The site considered here, on the RNA 2',3'-cyclic phosphodiesterase of Arhodomonas, poses a mixed chemical problem: a binder must cover small nonpolar side chains on a helix while accommodating the polar groups of a nearby strand and a glycine-rich tail. All structures and binding effects below are model predictions, not experimental findings.

The target sequence is MSGEVPHQRLFFALWPSAGVRRRLEAVAWRVQRGRRVPAINLHLTLVFLGRCDAAARVRAVTAANVLAASVPAAFRLHLDRAGVWRRQGIAYLAPGAPPEALGDLAEGLASTLAAHGLPRERRRFRPHVTLARRAGTPPPEPDPVDWPVTGFRLLSSEQGPDGVRYRCLGHWPLAGRGVGGEPPL

The starting design, a 63-residue minibinder, is DEEELKDKLKKQIKEFLKAFPYIEFLRLEGIKKDSDNSYYAFVRLYNKKTKKYIIQAFFFFID

Binder helix 1 and the following loop lie against target residues N65 to S70, while binder strand 3 reaches both that helix and the target strand around H171. Replacements always refer to the binder. Each variant is made from and compared with the reference, the best design so far.

The first variant combines K10E, Q56R and A57Q, which appear in the model to impair binding severely. No reliable pose emerges. K10 has no stable target contact, whereas Q56 hydrogen-bonds to the backbone of target A68 and A57 rests on target P173. Arginine may be too long for that backbone bond, but the three effects cannot be separated.

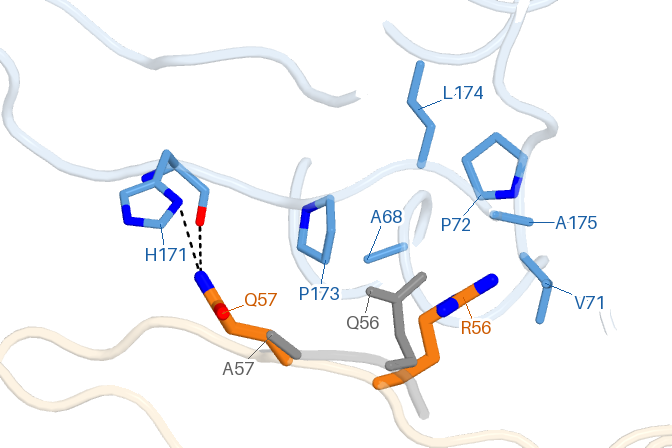
Q56R and A57Q near target A68, H171 and P173, with old side chains gray, new ones orange and target residues blue. Only one of the repeated predictions is pictured each time, with dashes for its possible hydrogen bonds; the text goes by what most predictions agree on, which may be fewer bonds.

Introduced together, L17I, K32Y and Y40E give a predicted affinity that is heavily compromised, with no dependable pose. In the reference, L17 touches target A69, K32 makes no lasting contact, and Y40 lies against target H171 and bonds to its backbone. Glutamate lacks both the ring and the hydroxyl of tyrosine, a plausible cost.

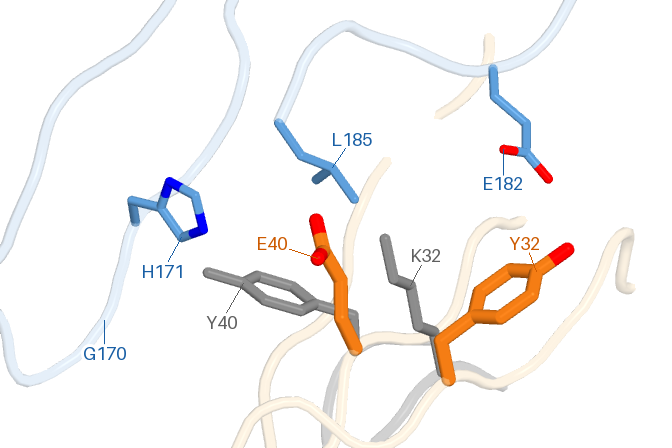
Y40E and K32Y near target G170, H171 and E182, with the variant laid onto the earlier pose.

For L17S with Y22F, predicted affinity is sharply down. The binder adopts a different pose, in which S17 has lost target A69 and F22 grazes target V179, where Y22 grazed target S70. A small polar serine may remove nonpolar support from helix 1.

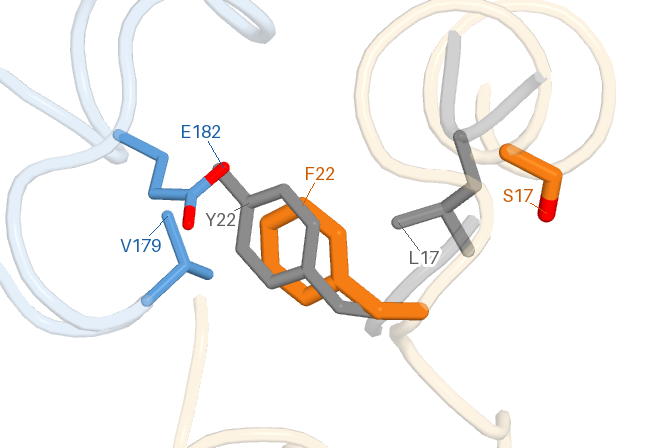
Y22F and L17S near target V179 and E182, with the old binder laid onto the new pose.

The F16V, L45Q, F61Y variant is predicted to perform far worse than the reference. V16 keeps target N65 and V66, and Q45 meets the target only faintly, as L45 does. Y61 retains target V61, trading target R57 for a backbone bond to target L169. Binder F60 gains target N65, but L17, I23 and F58 lose contacts with target A69, V71 and A68, respectively, suggesting a loosened hold on that region.

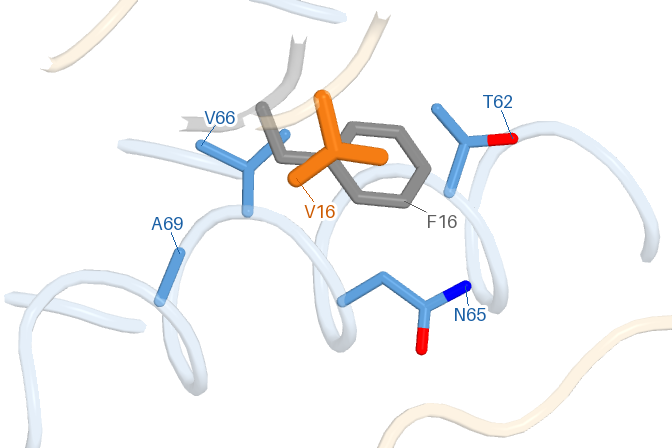
F16V beside target T62, N65, V66 and A69.

Modeled next are F20V, I54V, I55N and F58P, which appear to weaken binding greatly, leaving the pose uncertain. In the reference, F20 covers target V66, A69 and S70, I54 meets target V71, and I55 has no steady partner. F58 spans target N65, A68 and A69. Proline removes that ring and a backbone NH within a strand, making it a likely, though unisolated, cause.

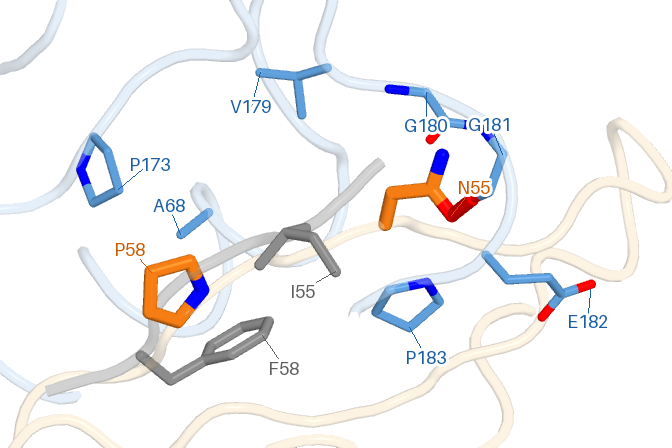
F58P and I55N near target A68, P173 and the segment from V179 to P183.

With K52I, Q56I and F61W, the expected affinity is much reduced, and the binder cannot be placed with confidence. Isoleucine cannot supply the side-chain bond from Q56 to target A68. The changes to K52, which touches target G178, and to F61, which lies on target R57 and V61, may also contribute.

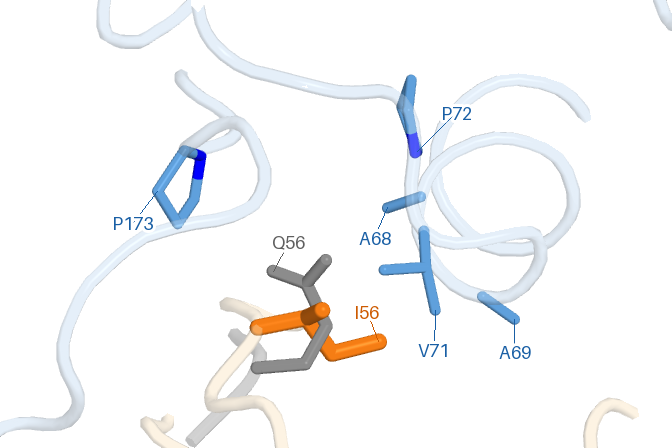
Q56I beside target A68, A69, V71 and P173.

For F20V, F59L and F61I, predicted affinity is up, and this variant becomes the reference. V20 keeps target A69 and S70 but releases V66. L59 keeps target V61 and W172 and the backbone bond to target N65, giving up target L169 and G170. I61 holds target V61 without R57, and binder Y40 stops packing against target H171. Lost contacts do not explain a gain, though compact aliphatic groups may seat more easily here than rings.

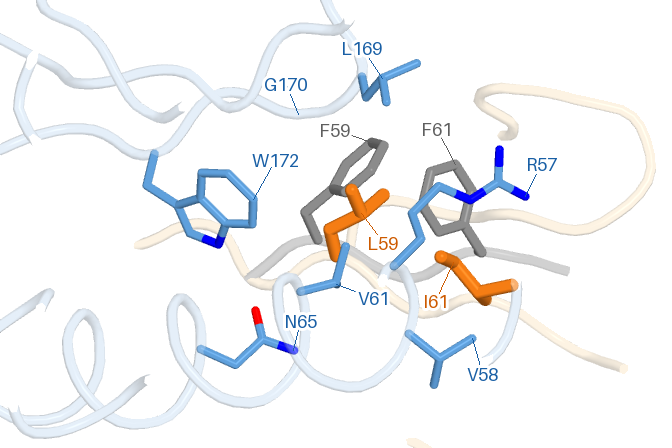
F59L and F61I among target R57, V61, N65, L169 and W172.

The V20I, A57Q, L59Q variant performs worse than the reference in the prediction. I20 exchanges target S70 for V66, Q57 bonds to the backbone of target H171, and Q59 adds target G170. The pose shifts: binder I23 moves from target V71 to A69 and I61 regains target R57, while L17 loses target A69 and Y40 loses its bond to target H171. Placing an amide between nonpolar target V61 and W172 may outweigh the new bond.

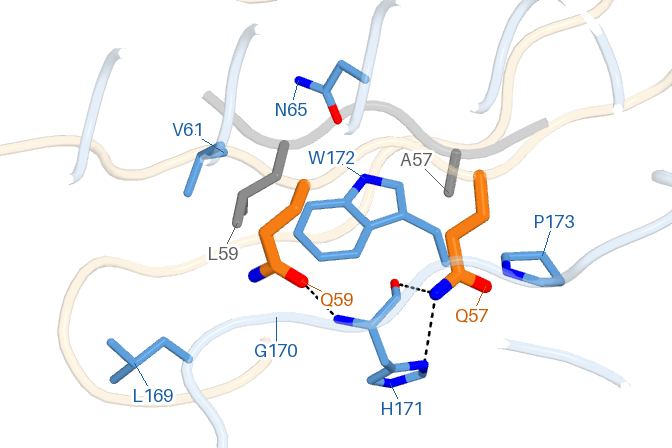
L59Q and A57Q near target V61, H171, W172 and P173.

Y22F, I55Y and Q56E, modeled together, appear to impair binding severely, and no credible pose results. Y22 and I55 only brush the target, but Q56 in this reference bonds to the backbones of both target A68 and P173. Glutamate has a similar shape yet cannot donate to backbone carbonyls, which may explain the loss.

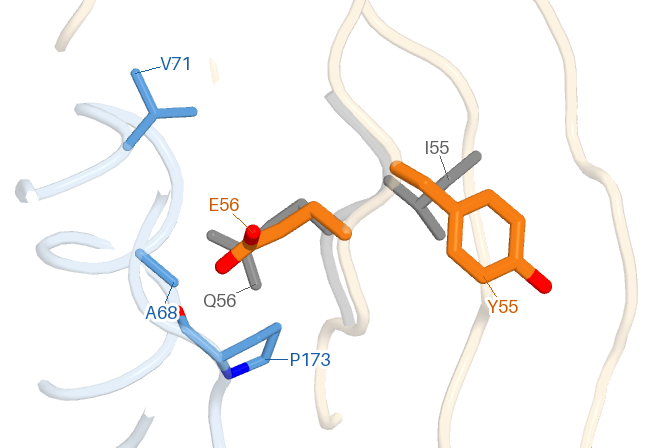
Q56E and I55Y near target A68, V71 and P173, with the variant laid onto the earlier pose.

Introducing R27Y and K52Y leaves predicted affinity roughly conserved, and the reference stands. Position 27 has no stable contact with either side chain. Y52 gains target G178, G180 and P184, but covering this probably flexible tail seems to add little.

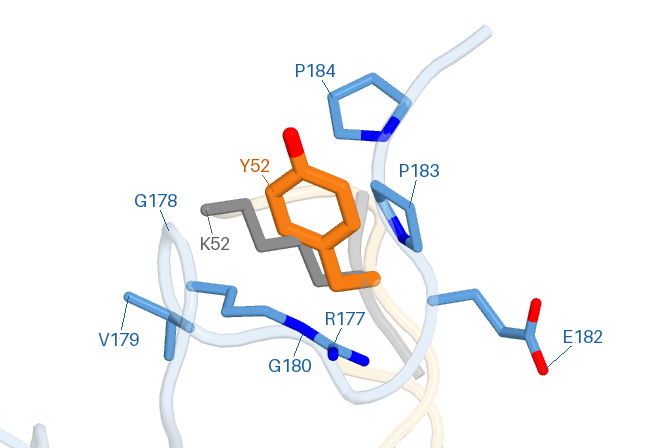
K52Y beside the target segment from R177 to P184.

For A19Q, F42Y, I55E and A57Q, computed affinity rises, and all four are carried forward. Q19 reaches target V66 and hydrogen-bonds to target H116, where alanine had no steady contact. Q57 keeps target P173 and bonds to both the backbone and side chain of target H171. Neither Y42 nor E55 engages the target steadily. Binder I23 replaces L17 on target A69, Y40 settles against target H171, and I61 reaches target R57. The new glutamines offer the simplest explanation, although neither is isolated.

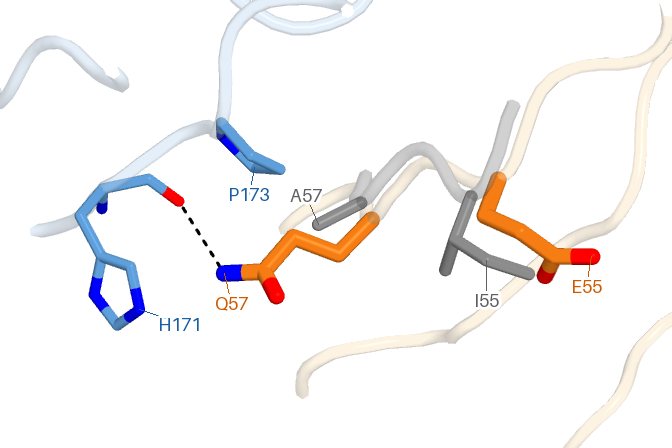
A57Q and I55E beside target H171 and P173.

The Q19R, Q56N, Q57F variant is expected to bind less well than the reference. R19 touches target V66 and H116 without the hydrogen bond. The shorter N56 keeps its bond to target A68 but misses target P173, and F57 covers target H171, W172 and P173 without bonding to them. The pose shifts and binder I23 leaves target A69. Added surface apparently does not repay the lost hydrogen bonds.

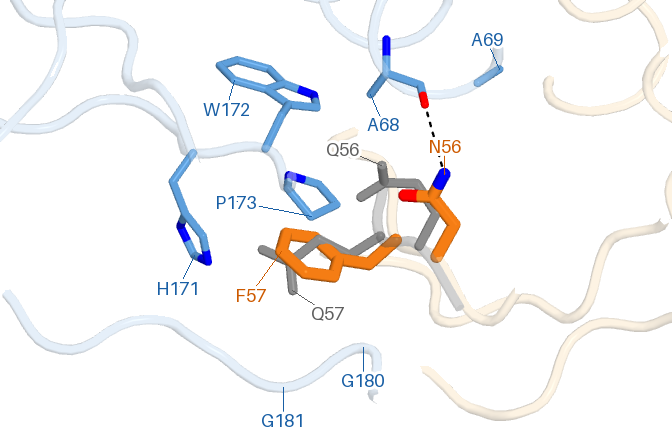
Q57F and Q56N near target A68, H171, W172 and P173.

D34E with Y53F appears in the model to leave binding essentially unaffected, and neither is kept. E34 loses a marginal contact with target L169, and F53 only skims target P184 and L185, where Y53 rests on target P183 and P184. These peripheral contacts seem to matter little.

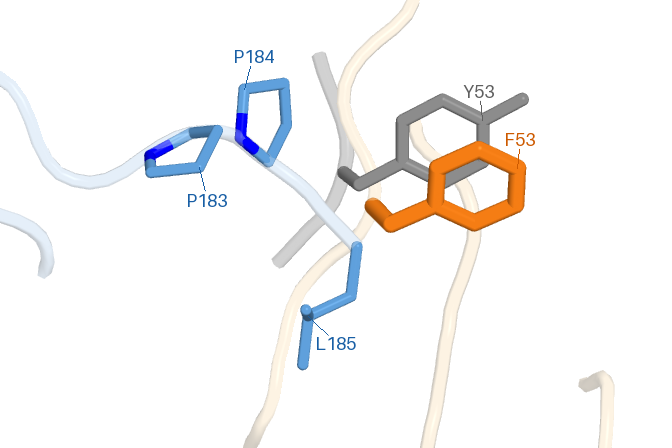
Y53F beside target P183, P184 and L185.

L17H, F60L and I61P give a predicted affinity that is greatly diminished. H17 and L60 lose faint contacts with target A69 and N65, and P61 keeps target V58 and V61 but not R57. In the shifted pose, binder Q12 bonds to target T62 and N65, while F16 loses target N65 and Q56 loses its bond to target P173. Proline may distort strand 3, and histidine may disturb the packing of helix 1.

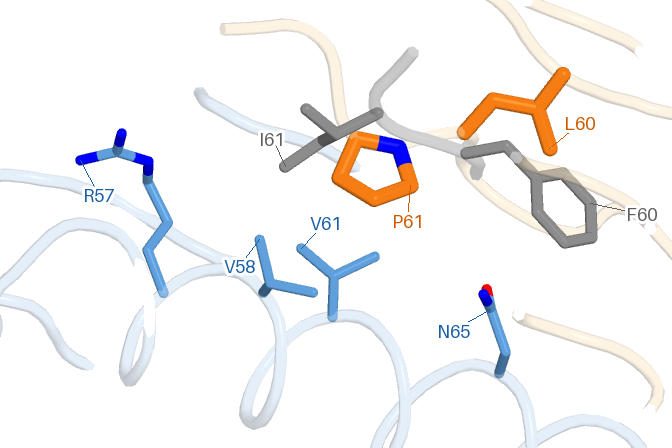
I61P and F60L near target R57, V58, V61 and N65.

For Y40R, K52Y and Q56E, predicted affinity falls steeply, with no trustworthy pose. K52 touches target V179 here, but K52Y was tolerated earlier. Suspicion therefore falls on the changes to Y40, which bonds to target H171, and Q56, which bridges target A68 and P173.

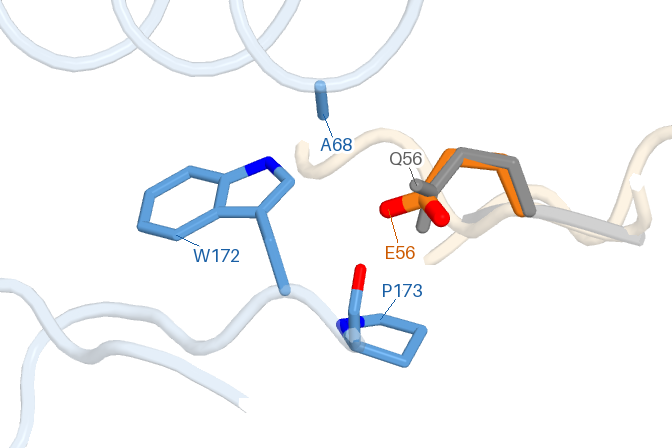
Q56E near target A68, W172 and P173, with the variant laid onto the earlier pose.

The F16Y, L45Q, I54E variant performs far worse than the reference in the model. Y16 adds contact with target T62 and a bond to target N65, and Q45 bonds to the backbone of target A69. However, E54 sets a charge against nonpolar target V71, binder I23 loses target A69, and Q56 loses its bond to target P173. The new bonds probably do not offset burying polar groups there.

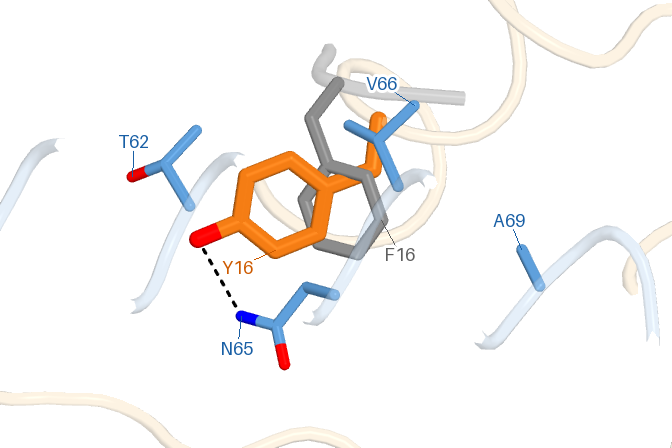
F16Y beside target T62, N65, V66 and A69.

F16V with D34K appears to enhance modeled binding, and the variant becomes the reference. V16 preserves the contacts with target N65 and V66. Whereas D34 merely grazes target L169, K34 lies against it, bonds to the backbone of target C168 and forms a salt bridge with target E182. As the pose shifts, binder V20 gains target V66 and Y40 bonds to target E182, while I23 leaves target A69 and both Y40 and Q57 loosen their contact with target H171, keeping their bonds to its backbone. Charge complementarity is a plausible cause, although the smaller V16 may help the binder settle.

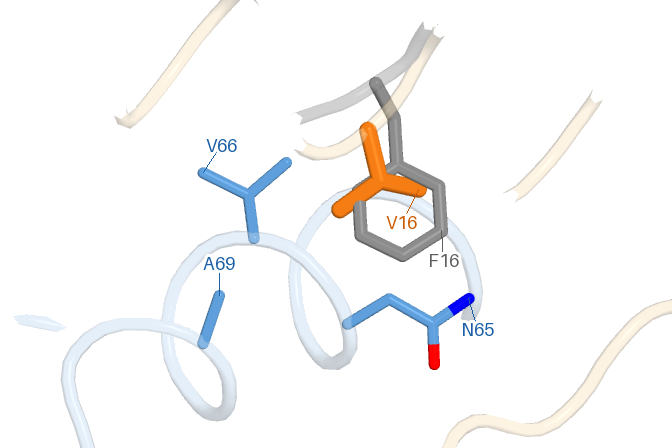
F16V beside target N65, V66 and A69.

This last reference is the best design overall, with a confidently modeled interface and predicted binding far better than that of the start. It carries F16V, A19Q, F20V, D34K, F42Y, I55E, A57Q, F59L and F61I.

Its sequence is DEEELKDKLKKQIKEVLKQVPYIEFLRLEGIKKKSDNSYYAYVRLYNKKTKKYIEQQFLFIID

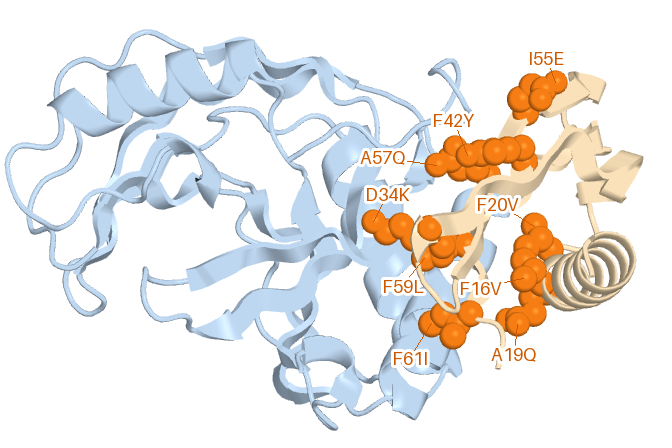
The final complex, with the target pale blue, the binder pale orange and side chains that differ from the start as orange spheres.

The predictions favor an interface carried by binder strand 3, with nonpolar side chains facing the target helix: I54 on target V71, F58 on target N65, A68 and A69, L59 on target V61 and W172, and I61 on target R57 and V58. Binder V16 and V20 suffice to cover target V66 and its neighbors. Around these, the predictions favor hydrogen-bond donors of suitable reach: Q56 to the backbones of target A68 and P173, Q57 and Y40 to the backbone of target H171, and Q19 to target H116, with positive K34 opposite target E182.

The predictions disfavor proline in strand 3, polar side chains at binder positions 45, 54 and 59, and replacement of binder L17, Y40 or Q56, although each of these judgments rests on variants with several changes. Extra aromatic contact with the target's tail brings no evident predicted benefit on its own.